# Designing a minibinder for a bacterial 2'-5' RNA ligase

The surface covered on this 2'-5' RNA ligase from Xanthomonadaceae combines strands, loops and helices. It is rich in arginine and lysine, with a few acidic and small nonpolar residues among them. An 85-residue minibinder meets it mainly through an aspartate-rich loop and the helix that follows.

Target sequence: MRPVFDQTLILPIPPDCWAPPTAPITVAGIALMPKPELHITLIGRALGAELQATFGLAVAAGMVSKAFAAGDWSFARSGRYLLLRKTDPAGIAHSIIELITLPAMAAFHTALGRHLGRQLPVPPAHVTLYTAGRDNGIGVASPRRLRALTQRPVSAAELEATPAPAAG

Starting binder: KKIYEFKINSSDDDFDFDVDEDDIHALVALLKARFGGVAAAKPLEEEVDGKKQKYLLVIFEDGSKKIFNLNKVKTVDGKLYIEKV

Structure prediction before any mutation:
């Protein structure tokens, strides 16, 4: 399936490639809900808004499609998990992400940066596995944002230790 | 004080619009689309009553200037709000 740019761009991960978690989990005293579908965010809302406002949707979509088609979007799971925390005006949001290796990400953002006339940060490639406080994942547009959002690492054992719903 | 509203598309995962270095470019692009050409945009910080305040100074190509409060940028229900000082 070819991803479609509409101010954002995600790359869906087929469930037979990577089965989503199915049960709530408690980590660091936080009750988190499993994401029912997994994906990789290639263009978040901020960059997407910049592209669309600068070029209009049709032109931006063409630029994005060309840059995407030039890449090999194979990825590898790292087994590194992070607990993210973000304080919004609506409250505190958490997520658990897994970092991945996605070699096409850098060249993709280099190509988009040429159109915008600036060097873009390369988003740390990741997949959101669990969320709390909101249904959407927490946007991670740069390595600096990742460092600012990271509360702590999460071990694979912690994810395996609570496969059943938390007790009420 | 004037509050400007911009329509932004929602996504299921990455709807955060944080006012840091990366988001300033998006804010400038939105402002260009609304008000016309931008000659310069500069983030500013100052201390007011012991609190650090963040602003964006925008100089438009017609010579006019607007200052926006970066501490008060909000995203609610597919809309971005920014307050002019």
């Amino acid at each position: 399936m070819r991803p479609v740019f509409d101010q954002t761009l995600i790359l869906p991960i087929p469930p037979d490639c990577w089965a989503p978690p199915t049960a709530p989990i408690t980590v660091a005293g936080i009750a988190l809900m499993p994401k029912p579908e997994l994906h990789i965010t290639l263009i978040g809302r901020a960059l997407g808004a910049e592209l669309q406002a600068t070029f209009g949707l049709a032109v931006a979509a063409g630029m994005v499609s060309k840059a995407f088609a030039a890449g090999d979007w194979s990825f590898a799971r790292s087994g590194r998990y992070l607990l993210l925390r973000k304080t919004d005006p609506a409250g505190i949001a958490h997520s658990i992400i897994e970092l991945i290796t996605l070699p096409a990400m850098a060249a993709f953002h280099t190509a988009l940066g040429r159109h915008l006339g600036r060097q873009l940060p390369v988003p740390p490639a990741h997949v959101t596995l669990y969320t709390a406080g909101r249904d959407n994942g927490i946007g991670v547009a740069s390595p600096r944002r990742l460092r600012a959002l990271t509360q702590r690492p999460v071990s694979a054992a912690e994810l395996e230790a609570t496969p059943a719903p938390a007790a009420g | 004080k004037k509050i400007y509203e911009f329509k932004i598309n929602s996504s299921d995962d990455d709807f955060d619009f944080d006012v840091d270095e990366d988001d300033i470019h998006a804010l400038v692009a939105l402002l260009k689309a609304r008000f016309g050409g931008v000659a310069a945009a500069k983030p500013l910080e100052e201390e007011v009553d012991g609190k650090k305040q963040k602003y964006l100074l925008v100089i438009f190509e017609d010579g006019s200037k607007k200052i926006f409060n970066l501490n008060k940028v909000k995203t609610v229900d597919g809309k971005l709000y920014i307050e002019k000082v």

All structures and outcomes here are computed, and no experiment backs any statement about binding. Each step mutates the best design so far and is compared with it. Residues belong to the binder unless marked as the target's.

## The long loop and the first helix

The first step is D13->H/H25->D. In the loop, D13 forms a salt bridge with target K35 and hydrogen bonds to target H39 and the backbone of target G137. In the first helix, H25 rests against target R118 and hydrogen bonds to it. Predicted binding is greatly reduced, and the variant cannot be placed reliably on the target. Aspartate might seem a natural partner for arginine, but it lacks histidine's flat ring, and the loop loses a charge at the same time. Either could be responsible.

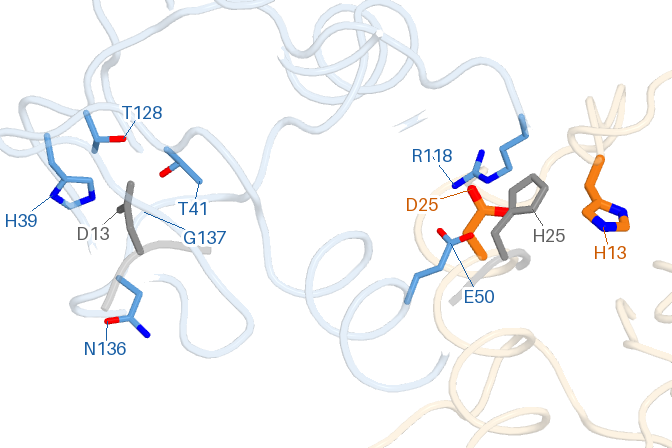
D13->H/H25->D laid onto the earlier pose near target H39 and R118, with old side chains gray, new ones orange and target residues blue. Here and below, any dashes link polar atoms that lie close in one sampled model; the description keeps to bonds found in a majority of the models.

Next comes D12->E/L30->K. Loop residue D12 only grazes target I10, H39, N136 and G137, while L30 in the helix brushes target A53. The pair is far inferior by the score, and no dependable binding mode emerges. Such light contacts explain little, though a longer acid may fit the loop poorly and lysine is an awkward neighbor for alanine.

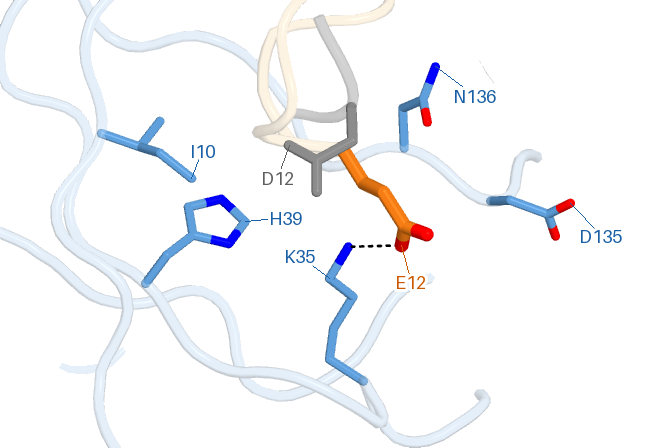
D12->E, with target I10, H39 and N136 nearby.

F15->A/D20->T changes two loop residues. F15 lies against target R45, hydrogen bonding to it through the backbone, and D20 pairs with target R144 and R145. These mutations are expected to reduce affinity sharply, and the pose becomes uncertain. An aromatic surface and a well-matched charge disappear together, so their costs cannot be separated.

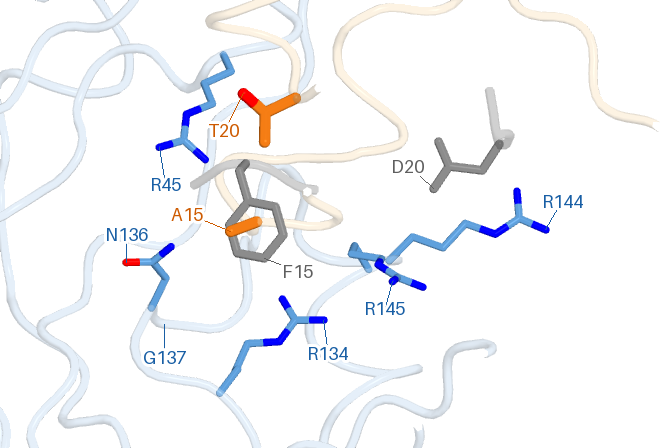
F15->A/D20->T, with target R45, R144 and R145.

D13->N swaps the aspartate that meets target K35, H39 and G137 for its neutral amide. Predicted binding is essentially unchanged, and the starting design stays. N13 gives up the old contacts and makes a backbone hydrogen bond with target N136. The charge appears dispensable here, at least with a polar replacement of the same size.

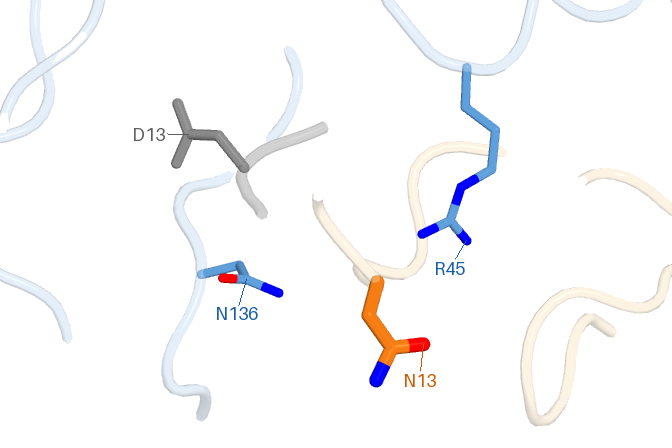
D13->N near target R45 and N136, with the old binder laid onto the new pose.

In I8->Y/D13->L, the same aspartate becomes hydrophobic, and I8, a loop residue leaning on target R45, becomes aromatic. The score rates this variant far inferior, with no trustworthy placement. Leucine cannot make side-chain hydrogen bonds and tyrosine may crowd the arginine, but neither is tested alone.

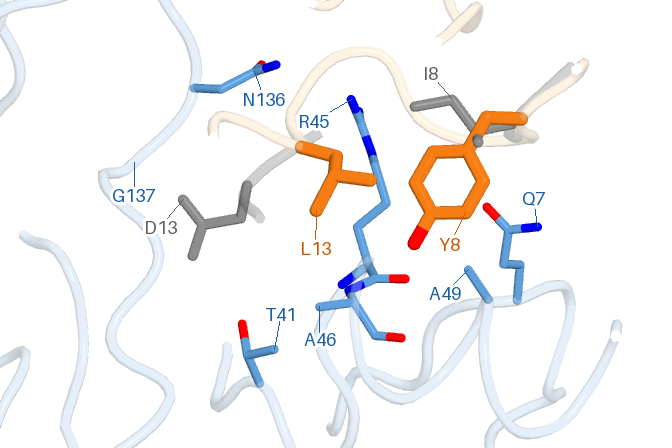
I8->Y/D13->L laid onto the earlier pose, with target Q7, T41, R45 and N136.

## Around target Q7 and R118

N9->A shortens a loop residue that hydrogen bonds to target D6, touches target Q7 and bonds to it through the backbone. The mutation is expected to enhance affinity, and it is carried forward. A9 loses the bond to target D6, keeps the contacts with target Q7 and now touches target R45. A smaller side chain probably lets the loop settle closer.

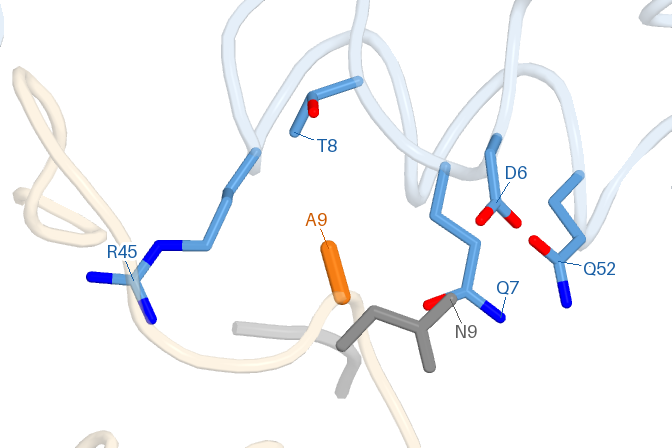
N9->A beside target D6, Q7 and R45.

The following step is D22->E/G78->D. D22, early in the first helix, now makes only glancing contact with target S142 and R144, and G78 sits in a later loop with no lasting target contact. The variant is superior by the score and becomes the best design so far.

E22 forms a salt bridge with target R118 and lies against target P121, although it also approaches the like-charged target E50. D78 stays off the target, but its neighbor D77 gains a backbone hydrogen bond with target R45. Meanwhile, A9 stops resting on that arginine, and the backbone bonds from D12 to target N136 and from F15 to target R45 are lost. Glutamate's extra reach is a plausible explanation, but D78 may contribute too.

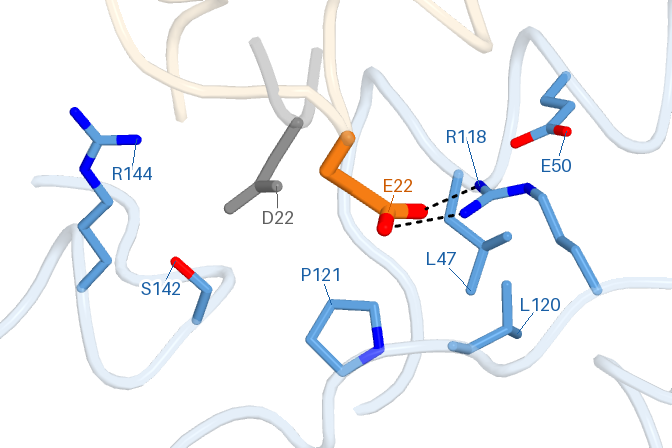
D22->E among target E50, R118, P121 and R144.

## Between target R45 and N136

D13->N/A26->L acts on a shifted interface, where D13 makes a backbone hydrogen bond with target R45 and helix residue A26 sits against target A46. Predicted binding drops steeply, leaving no credible pose. Since N13 was tolerated earlier, suspicion falls on leucine crowding a snug alanine pair, although position 13 now has different surroundings and could share the blame.

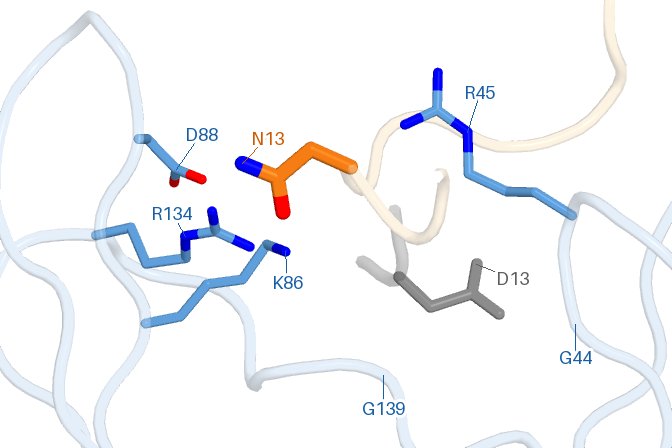
D13->N laid onto the earlier pose, with target G44, R45 and G139.

D12->E lengthens a side chain that now rests on target N136. By the score it is far inferior, and the model cannot settle on a complex. The charge is the same, so the loop probably depends on aspartate's length or backbone preferences. This mutation could also have been enough to cause the drop seen with L30->K.

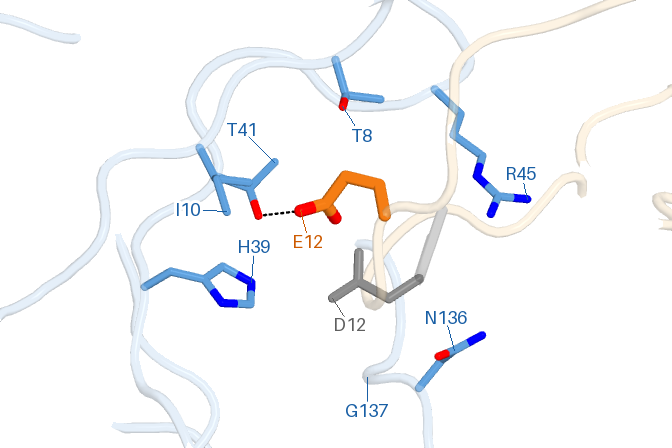
D12->E near target H39, R45 and N136.

D13->H/H25->D returns in this newer background, with D13 bonded through its backbone to target R45 and H25 against target R118. Again a large reduction in affinity is expected, and the placement is unreliable. Even with E22 supplying a salt bridge to target R118, the pair is not tolerated, perhaps because one or both positions need their original shape.

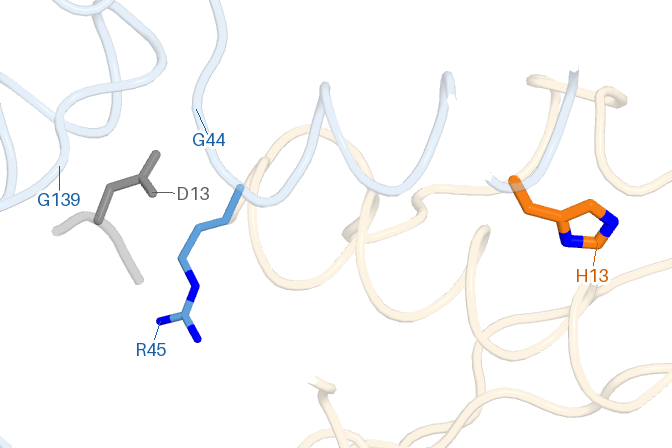
D13->H laid onto the earlier pose beside target G44, R45 and G139.

## The helix and its surroundings

F35->L/A40->E alters the far end of the first helix and the second strand, where neither residue has a persistent target contact. Predicted binding is improved, and both mutations are kept. L35 and E40 also stay clear of the target, so contacts do not explain the gain. An effect on the binder's fold or overall charge is possible.

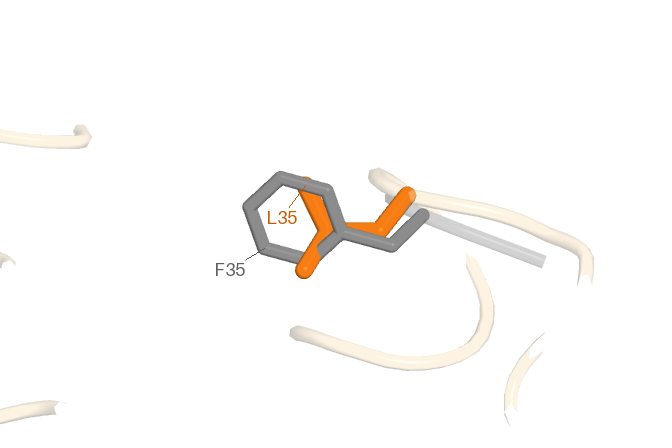
F35->L, with no target residue close enough to be drawn.

L30->S replaces a leucine that now nestles against target A49. This is expected to reduce affinity greatly, and no convincing pose remains. Serine is short and polar, so it likely leaves this nonpolar patch uncovered, and it may weaken the helix as well.

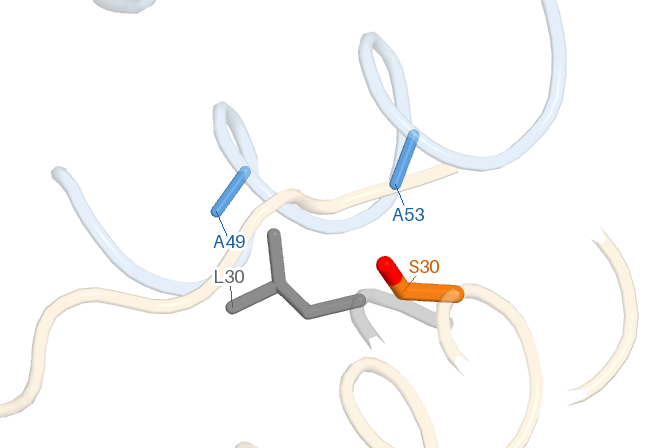
L30->S laid onto the earlier pose, facing target A49 and A53.

Just before the helix, D18->Y/D20->Q removes two acids: D18 forms a salt bridge with target R145, and D20 with target R144. The result is far inferior by the score, with the binder's position left in doubt. Neutral side chains cannot offset these adjacent positive charges, a likely cause, though tyrosine's bulk could also matter.

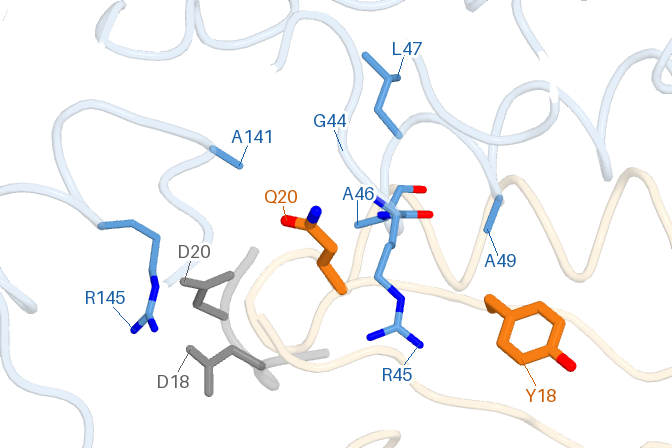
D18->Y/D20->Q laid onto the earlier pose, with target R45, A46 and R145.

H25->W enlarges the ring that lies against target R118. Predicted binding is much reduced, and the complex is no longer modelled with confidence. Tryptophan often stacks well with arginine, but this site seems to prefer histidine's particular size and polarity.

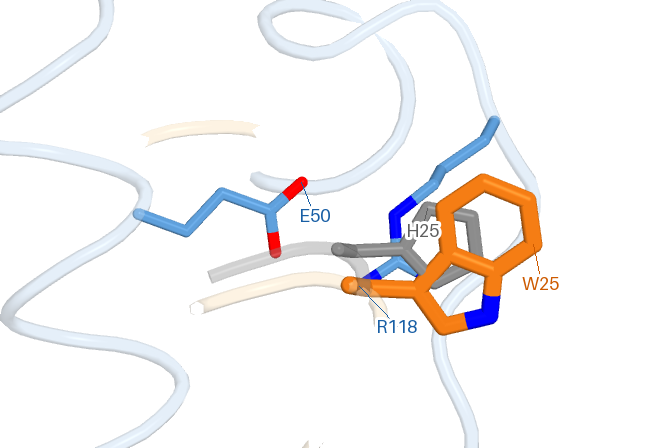
H25->W beside target E50 and R118.

## The loop and helix contacts together

A9->E/L30->M changes both regions. A9 touches target Q7 and now makes backbone hydrogen bonds with both that residue and target R45, while L30 covers target A49. The score puts the variant far below the best design so far. E9 keeps only the backbone bond to target Q7, and M30 shifts to target A53. New contacts from E22 to target R144 and from A26 to target E50 do not compensate. The longer side chains may displace the binder, though their shares are unknown.

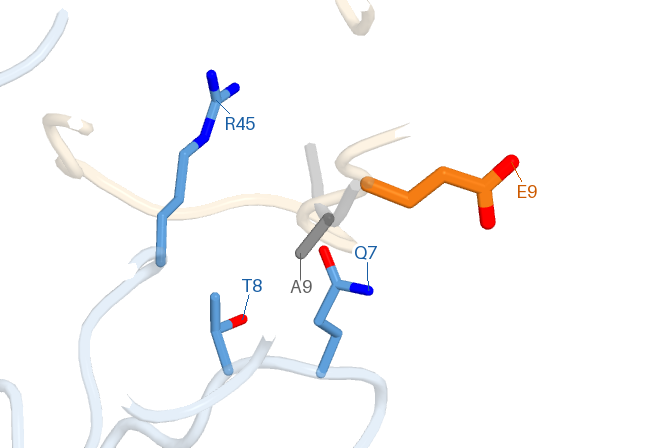
A9->E near target Q7, T8 and R45.

A9->L puts a larger nonpolar group at the same spot beside target Q7 and R45. Predicted binding is reduced. L9 touches target D6 and Q7 and retains the backbone bond to the latter, but loses the one to target R45. Together with the asparagine and glutamate variants, this suggests that small size matters more here than added surface.

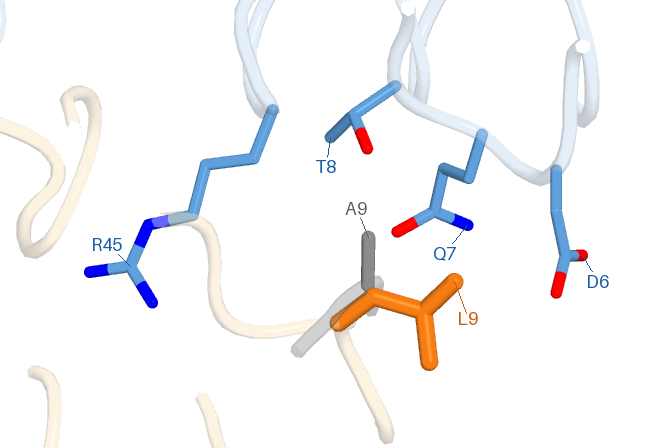
A9->L among target D6, Q7 and R45.

E22->M/H25->Q replaces two partners of target R118: E22, which forms the salt bridge and touches target P121, and H25, which lies alongside the arginine. A steep loss of affinity is expected, and no reliable pose is found. Methionine lacks the charge and glutamine the ring, so either or both may account for it.

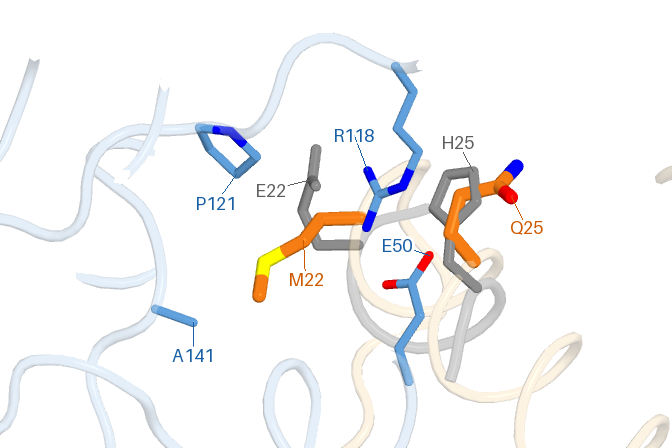
E22->M/H25->Q, with target E50, R118 and P121.

## The whole interface

The best design overall carries N9->A/D22->E/F35->L/A40->E/G78->D. It is far superior to the start by the score, and its interface is predicted with confidence.

Final binder: KKIYEFKIASSDDDFDFDVDEEDIHALVALLKARLGGVAEAKPLEEEVDGKKQKYLLVIFEDGSKKIFNLNKVKTVDDKLYIEKV

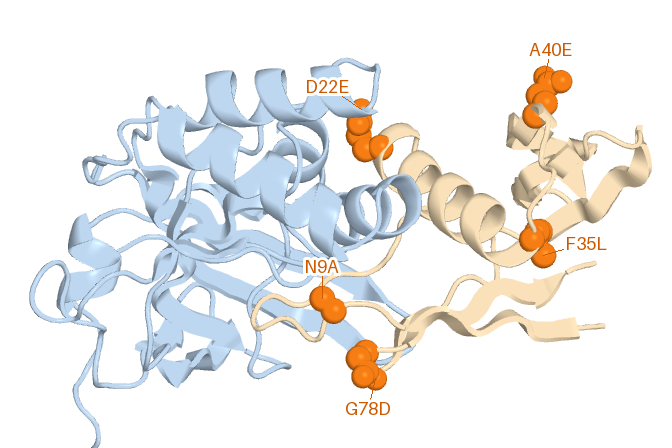
The final complex, with the target pale blue, the binder pale orange and side chains that differ from the start as orange spheres.

The predictions favor acidic side chains facing this target's basic residues. D18 and D20 meet target R145 and R144, and E22 reaches target R118, though these positions were only changed in pairs. D14 and D16, never mutated, form salt bridges with target R134 and K86 despite lying near target D88.

They also favor close nonpolar contact around target R45, A46 and A49, supplied by I8, F15, F17, A26 and L30. Single mutations give the clearest guidance: a small alanine at 9, aspartate over glutamate at 12, histidine over tryptophan at 25, and leucine over serine at 30. Position 13, which ends up hydrogen bonding to target H39 and T41, appears to suit a short polar side chain.

The changes to avoid, by these predictions, are extra bulk at 9, 12, 25 and possibly 26, a small polar residue at 30, and neutralizing the acids that face target R118, R144 and R145.